Scientist: The target is a DUF1902 domain-containing protein from Alphaproteobacteria, possibly just one domain of it: MSSYTVHARWDPTSATWWTDGEDIPGLTCQADSFEELVDVIFELGPELLRDNGIEPLGQSVEINVVAERRATACIAA

The starting binder is an antibody Fv, with a heavy chain (HC) and a light chain (LC): VH: QVQLKQSGPGLVQPGGSLSITCTVSGFLSEDLGDHWVRQSPGKGLEWLGVISSDGSTDYNTPFTSRLSINKDNSKSQVFFKMNSLQSNDTAIYYCARTIRSRRSPLAYWGQGTLVTVSA VL: DIQMTQSPVILSVSPGERVSFSCRASQSLTLYLHWYQQRTNGSPRLLIKYVHFPQSGIPSRFSGSGSGTDFTLSINSVESEDIADYYCQQSKSSPLTFGAGTKLELK

In silico complex, binder last:
Amino acid sequence: MSSYTVHARWDPTSATWWTDGEDIPGLTCQADSFEELVDVIFELGPELLRDNGIEPLGQSVEINVVAERRATACIAA
Amino acid sequence: QVQLKQSGPGLVQPGGSLSITCTVSGFLSEDLGDHWVRQSPGKGLEWLGVISSDGSTDYNTPFTSRLSINKDNSKSQVFFKMNSLQSNDTAIYYCARTIRSRRSPLAYWGQGTLVTVSA
Amino acid sequence: DIQMTQSPVILSVSPGERVSFSCRASQSLTLYLHWYQQRTNGSPRLLIKYVHFPQSGIPSRFSGSGSGTDFTLSINSVESEDIADYYCQQSKSSPLTFGAGTKLELK
């Protein structure tokens, strides 16, 4: 069973989570929450893998979504 | 090969009730939403409500007092009932189905049922 | 409720021309914007889901773009079978809402 890792990144300027299509070709999307992005990744990822000829119809795949978010925080008095 | 078939057209007197059955074939049932949408010249496409796979419902606010959506999974049927119809309820009524979540697009549509509320 | 505004009301074009349909939402939809085609006497048909992803079987001349509150459906070379009404629809929040539609007609 093939496994794919999709990287979800936080953009602090737009306050959104996004993917850039590097992990599953054509899977470029953006959402307000991580949960929303994950839902879309699982809906569209398999379709793109099939339509791009990477996986055959009926194949089960594993999709691992990895998230990164960095922020600067101040230690208060 | 997914098909949604709706029961045929209706003539309803003012104050009457509307019942439409949507029969679904060719479909695997997982995390589905069965929606009802109507279309009229005055209001265009108007979402009425949804029933999810677990039987929970969400109705558009103006319709909450007179709309009921139910289903029978063993017969692959979804039932739409609306009470207290008036002339401005004259429209084509559609069933439509999402395949993954309520936030998914309406990927499958019935053929529509013309409902006329006589004056 | 999220209001959906489509413009123009009517587009008149010749076959082979490029055409674009505009849809604006009263609040950000992120990816929860979908496009439908409805031919005369037909049911709505899903064309483009989640802004720019075509539904299976949709001709490649259809494309979607946009973000936030402003969205566009395009046909890069109109064919006679594309004569229809086109609707945008949001699924970000309940109640689901549709635009009023844009009619595509041939000159």

Where does it sit on the target?

Colleague: Every structure and binding outcome here comes from computation, with nothing measured. Numbering runs sequentially along each chain, and residues without an HC or LC label are the target's. The site combines a strand, T28 to A31, and nearby loop residues such as D32 with a helical surface, where acidic E36, E43 and E47 lie alongside hydrophobic V40 and L44.

At the start, LC L31 touches V40, LC F53 touches L44, and LC Y50 touches both. Salt bridges join HC R103 to E36, LC K49 to E47 and LC K92 to D32.

Scientist: Take S to L at position 101 of HC. Would that mutant bind more weakly than the starting design, or more strongly?

Colleague: Probably neither; they are predicted to be roughly equal. Neither side chain keeps a steady hold on the target from this CDR-H3 position. LC K92 loses its salt bridge to D32, at no evident cost. The starting design stays.

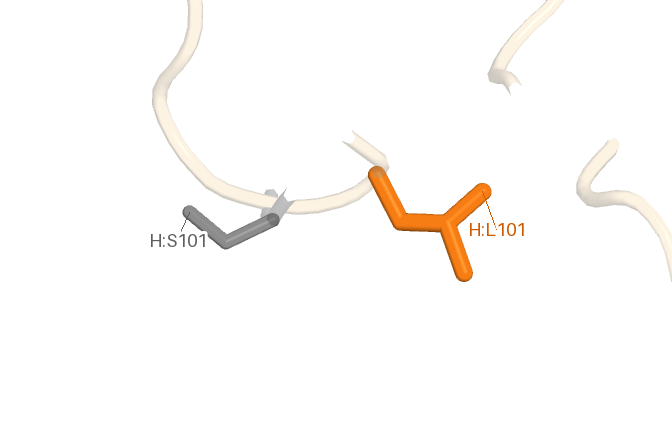
HC S to L at position 101, with the old side chain gray and the new one orange; target residues, blue in close-ups, are too distant to appear. Each close-up shows one of several predicted models, with close polar atoms joined by dashes; only those that persist from model to model count as bonds in the text.

Scientist: Is the mutant with Y to F at position 32 of LC a stronger binder?

Colleague: Yes, it is predicted to be stronger. The CDR-L1 tyrosine rests against E36, whereas phenylalanine touches V40 as well, and LC K92 gains a salt bridge to E36. Removing the hydroxyl may let the ring settle against the hydrophobic patch. This becomes the best design so far.

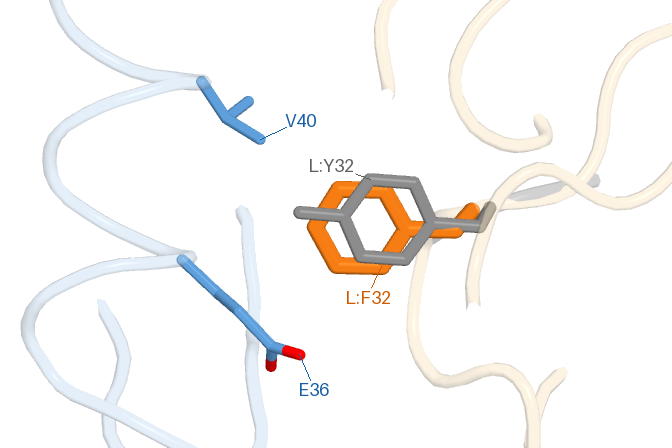
LC Y to F at position 32, with target E36 and V40.

Scientist: Suppose someone swaps K to R at position 92 of LC. Would that be an upgrade for binding?

Colleague: No, a predicted downgrade. Either residue forms salt bridges from CDR-L3 to D32 and E36, so the local contacts don't explain it, although LC T30 does lose touch with A31. Lysine stays.

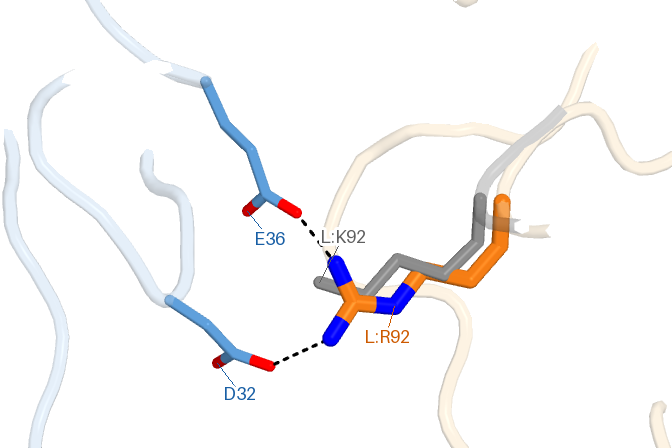
LC K to R at position 92, with target D32 and E36.

Scientist: True or false: L to Y at position 31 of LC makes a weaker binder.

Colleague: True, it is computed to be weaker. Leucine in CDR-L1 lies against Q30 and V40, spanning strand and helix. Tyrosine touches C29 and Q30 but leaves V40, and LC T30 comes away from D32. The larger ring probably fits that space poorly, and leucine is kept.

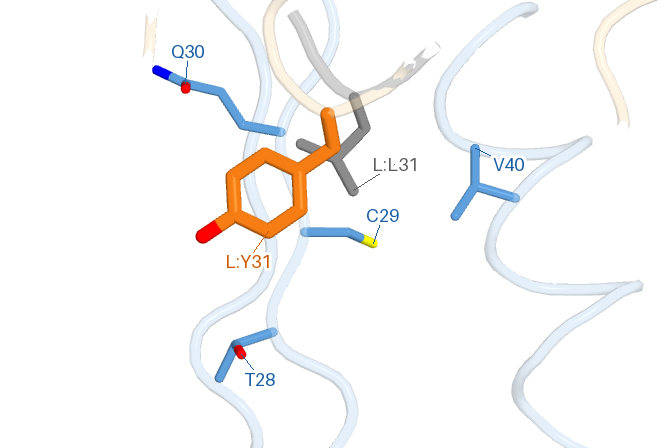
LC L to Y at position 31, with target T28, C29, Q30 and V40.

Scientist: Judge Y to W at position 50 of LC. Does binding drop?

Colleague: Yes, predicted binding drops. Tryptophan covers V40, E43 and L44 as the CDR-L2 tyrosine does, but lacks its hydrogen bond to E43. LC F32 also loses contact with V40. Extra aromatic surface seems no substitute for a well-placed hydroxyl, so tyrosine remains.

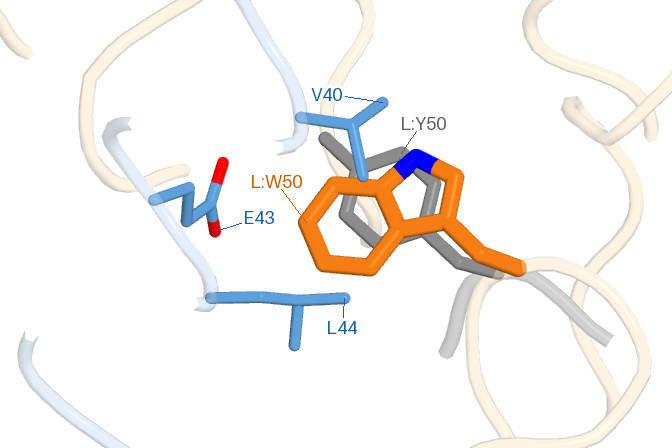
LC Y to W at position 50, with target V40, E43 and L44.

Scientist: Is K to Y at position 92 of LC an upgrade?

Colleague: No, it is modelled as a downgrade. Lysine's salt bridges to D32 and E36 give way to a hydrogen bond to D32. HC R100 gains a hydrogen bond to the F42 backbone, but that apparently cannot make up for removing a positive charge beside acidic residues. The replacement is dropped.

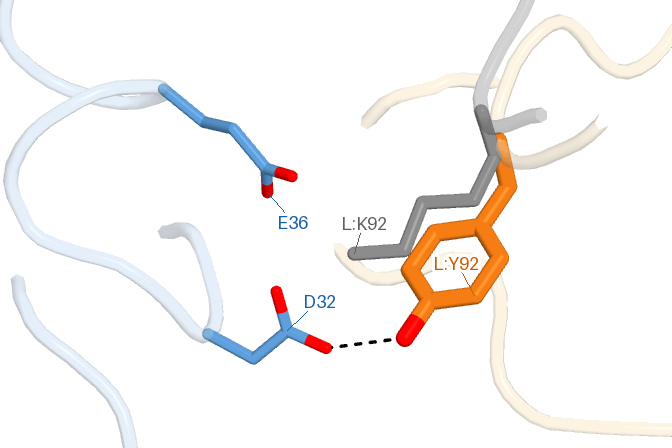
LC K to Y at position 92, with target D32 and E36.

Scientist: Combine S to W at position 104 of HC with T to D at position 30 of LC. Weaker or stronger than the best design so far?

Colleague: Far weaker, by prediction, and with no reliable placement on the target. Beforehand, HC S104 hydrogen-bonds to E43 and LC T30 touches A31 and D32. Tryptophan might crowd the interface, and aspartate might repel D32, but their effects can't be separated. Neither is kept.

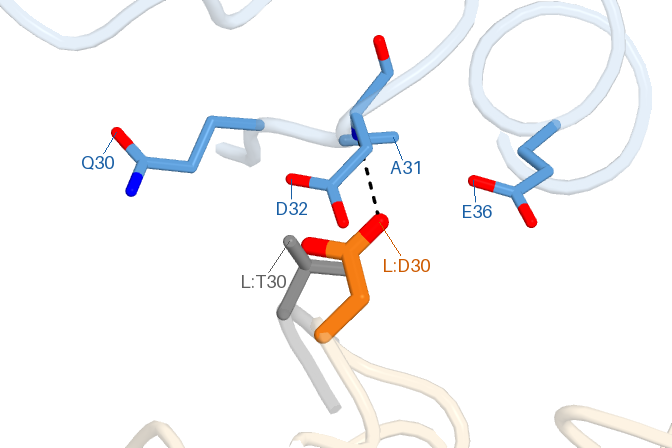
LC T to D at position 30, with target Q30, A31, D32 and E36.

Scientist: Does Y to F at position 50 of LC give a stronger binder?

Colleague: No, it is expected to be weaker. The ring still lies on V40, E43 and L44, but without the hydroxyl it cannot hydrogen-bond to E43. LC T30 also slips off A31. Tryptophan loses the same bond, which suggests that the bond matters. Tyrosine stays.

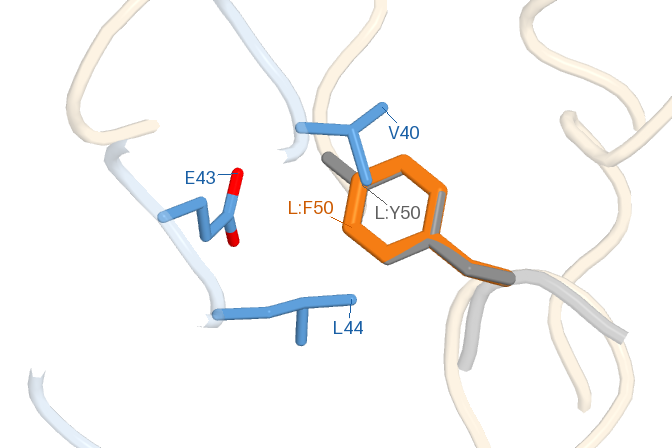
LC Y to F at position 50, with target V40, E43 and L44.

Scientist: Suppose the replacement is R to K at position 103 of HC. Would that improve binding?

Colleague: No, the prediction is more of a wash. Like arginine, lysine rests against E36 and forms a salt bridge with it, so either positive side chain seems to serve in this part of CDR-H3. LC T30 loses its D32 contact. Arginine is retained.

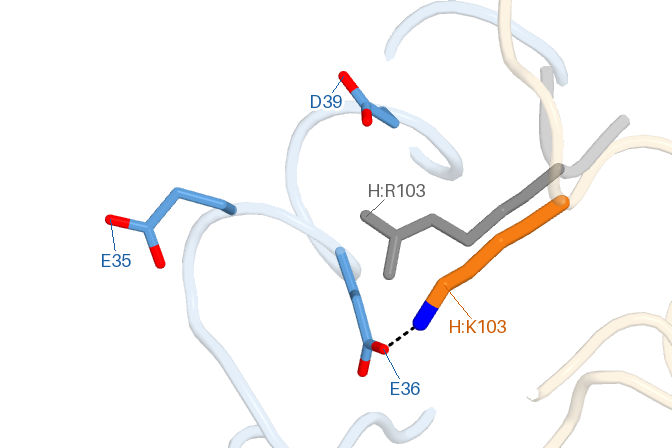
HC R to K at position 103, with target E35, E36 and D39.

Scientist: True or false: S to W at position 52 of HC weakens binding.

Colleague: True, modelled binding weakens. Neither residue at this CDR-H2 position steadily touches the target, yet HC R100 leaves E43, HC R103 loses its salt bridge to E36, and LC Y50 loses its hydrogen bond to E43. The added bulk may shift how the antibody sits. Serine stays.

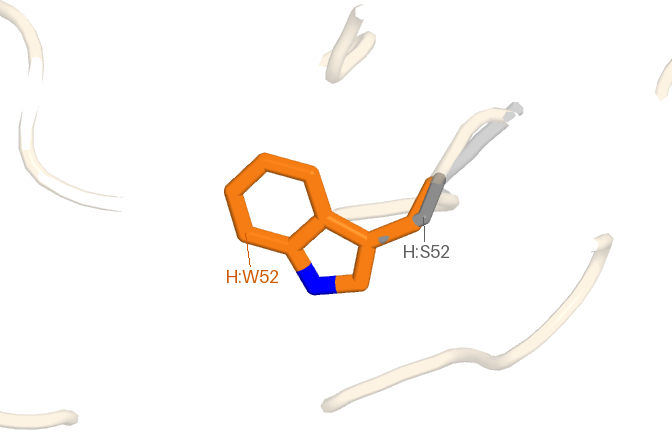
HC S to W at position 52, with the old binder overlaid on the new pose and no target residue near enough to draw.

Scientist: Judge the mutant with T to S at position 30 of LC. Does binding fall?

Colleague: No, it climbs in the prediction. Threonine leans on A31 and D32. Serine still touches D32 and hydrogen-bonds to its backbone and to E36, while LC S28 gains a hydrogen bond to D32. In exchange, LC K92 loses its D32 salt bridge, LC F32 leaves V40, and HC R103 fits less closely against E36. Shedding the methyl group may let CDR-L1 make polar contacts that outweigh those losses. This is now the best design so far.

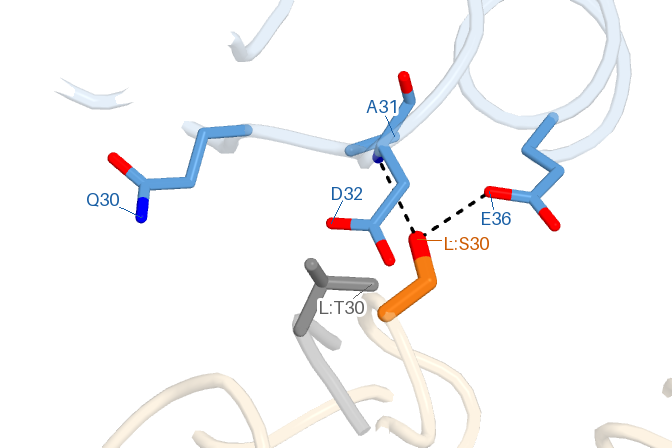
LC T to S at position 30, with target Q30, A31, D32 and E36.

Scientist: Is L to K at position 31 of LC an upgrade?

Colleague: No, a large predicted downgrade. Leucine now nestles among C29, A31 and V40, a mostly nonpolar spot where burying a charge would probably be costly. The mutant's position on the target is too uncertain to show what lysine does. Leucine remains.

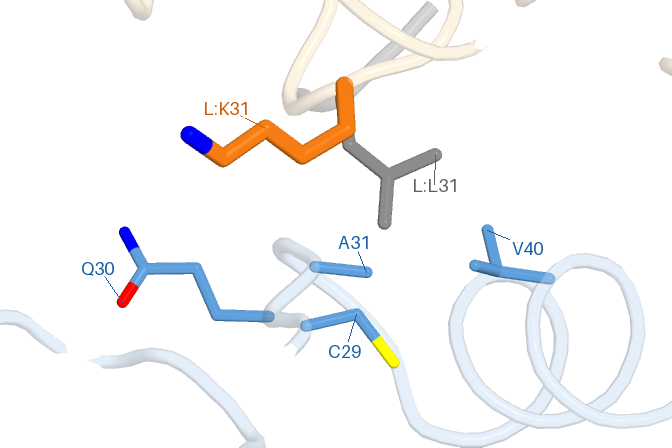
LC L to K at position 31, with target C29, Q30, A31 and V40.

Scientist: Would F to L at position 32 together with Y to D at position 50, both in LC, bind more weakly or more strongly?

Colleague: Much more weakly, the prediction says, and no trustworthy arrangement of the complex emerges. The pair removes the ring touching E36 and the ring covering V40, E43 and L44, along with its hydrogen bond. Aspartate could also repel E43, but neither replacement can be blamed alone. Both are discarded.

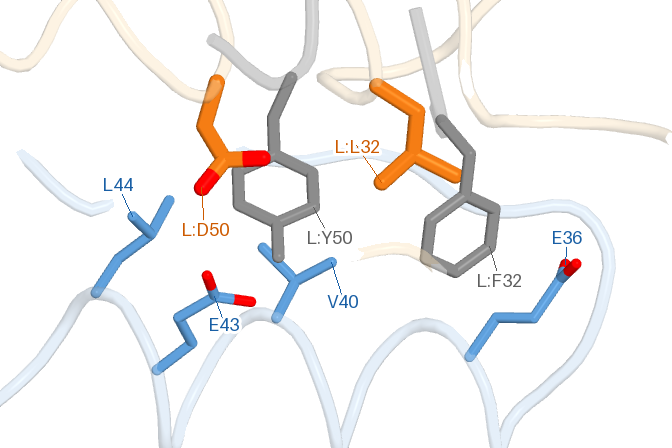
LC Y to D at position 50 and F to L at position 32, with target E36, V40, E43 and L44.

Scientist: Is the mutant with S to L at position 101 of HC and K to R at position 92 of LC stronger than the best design so far?

Colleague: Yes, it is computed to be stronger, and both replacements carry forward. HC L101 touches D39, where serine had no steady contact. LC R92 keeps lysine's salt bridge to E36, and also lies against D32 and pairs with its charge. LC F32 regains V40.

Singly, before LC S30 was present, the leucine was neutral and the arginine unfavorable. The gain could depend on their pairing or on the altered CDR-L1, so neither gets sole credit.

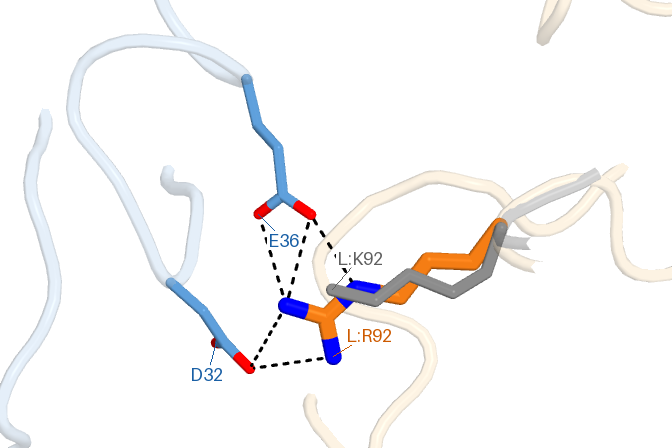
LC K to R at position 92, with target D32 and E36.

Scientist: Suppose someone makes E to D at position 30 of HC and L to F at position 96 of LC. An upgrade for binding?

Colleague: No, predicted binding is about the same. These CDR-H1 and CDR-L3 positions have no lasting target contact before or after, which probably explains it. Neither replacement is adopted.

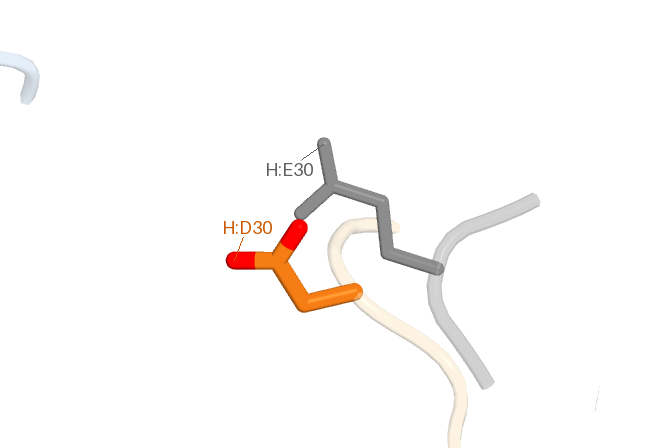
HC E to D at position 30, with no target residue near enough to draw.

Scientist: True or false: in the present design, R to K at position 103 of HC makes binding weaker.

Colleague: False; its computed binding barely shifts. Arginine now forms salt bridges with E35 and E36, while lysine only grazes E36. The contacts don't explain why that loss costs so little. Arginine stays.

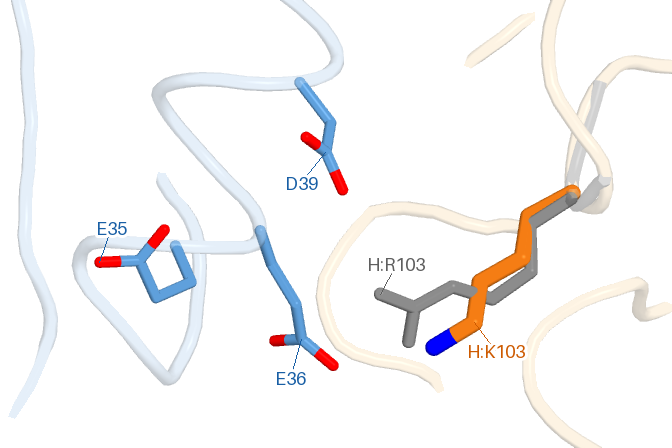
HC R to K at position 103, with target E35, E36 and D39.

Scientist: Judge L to F at position 106 of HC. Does binding drop?

Colleague: No, it is expected to hold steady. Neither side chain consistently reaches the target from this CDR-H3 position, so the ring seems to add nothing. Leucine is kept.

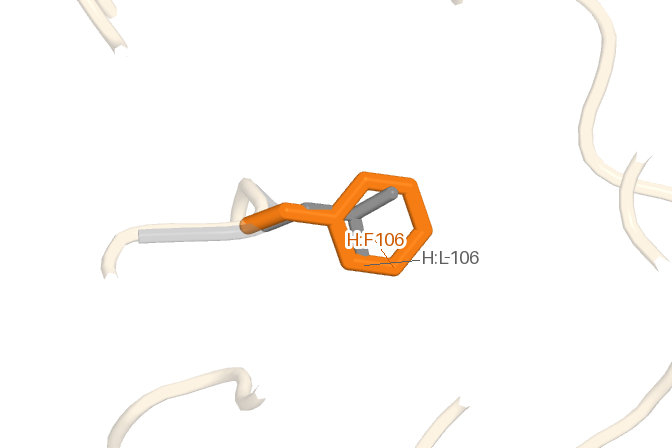
HC L to F at position 106, with no target residue near enough to draw.

Scientist: Is F to N at position 32 of LC an upgrade?

Colleague: No, a downgrade in the prediction. Asparagine hydrogen-bonds to E36 but gives up the ring's packing against E36 and V40, and HC R103 loses its E36 salt bridge. Since tyrosine also trails phenylalanine, a nonpolar ring appears to suit this spot. Phenylalanine stays.

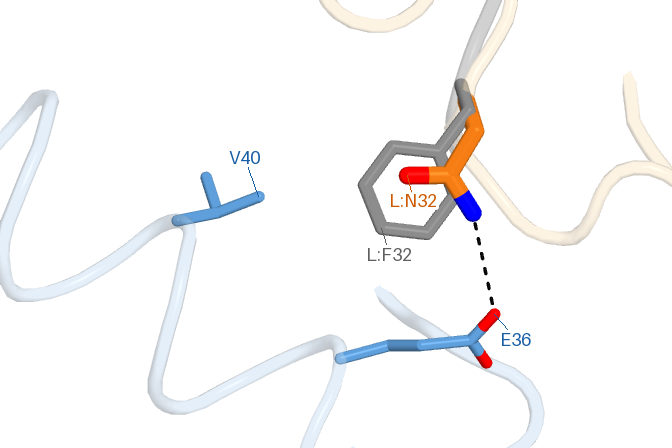
LC F to N at position 32, with target E36 and V40.

Scientist: Which design comes out best overall?

Colleague: The one carrying HC L101 with LC S30, F32 and R92. It is predicted to bind far better than the start, and its interface is modelled with confidence.

Its sequence is: VH: QVQLKQSGPGLVQPGGSLSITCTVSGFLSEDLGDHWVRQSPGKGLEWLGVISSDGSTDYNTPFTSRLSINKDNSKSQVFFKMNSLQSNDTAIYYCARTIRLRRSPLAYWGQGTLVTVSA VL: DIQMTQSPVILSVSPGERVSFSCRASQSLSLFLHWYQQRTNGSPRLLIKYVHFPQSGIPSRFSGSGSGTDFTLSINSVESEDIADYYCQQSRSSPLTFGAGTKLELK

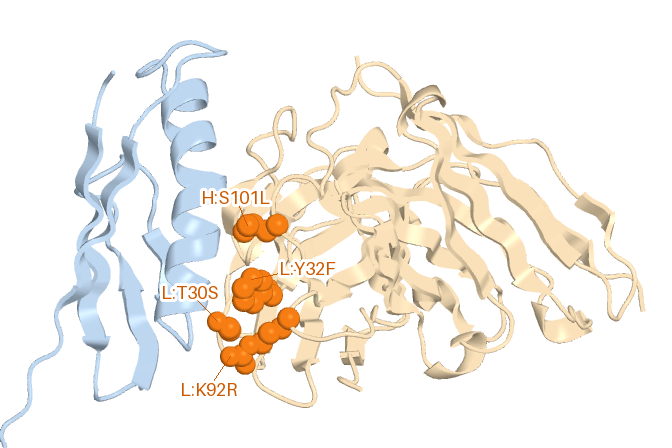
The whole final complex, with the target pale blue, the binder pale orange and side chains that differ from the start as orange spheres.

Scientist: So what does this target want from a binder?

Colleague: The predictions favor a hydrophobic center with polar and positive partners around it. Over V40 and L44, that means leucine at LC 31, phenylalanine at LC 32 and tyrosine at LC 50, whose hydroxyl reaches E43. Near D32 and E36, they favor a small hydrogen-bonding serine at LC 30 and a positive charge at LC 92, where arginine comes out ahead only in the company of LC S30 and HC L101. Arginine or lysine serves at HC 103. HC R100 and S104 and LC S28, K49, H52 and F53 also line the interface, though none is varied alone.

The predictions disfavor a charge or a bulky ring at LC 31, a small polar residue at LC 32, losing the hydroxyl at LC 50 or the charge at LC 92, and tryptophan at HC 52, even though it makes no steady target contact. Both double mutants that bring an aspartate to this acidic surface fare very poorly, so added negative charge there is probably best avoided too.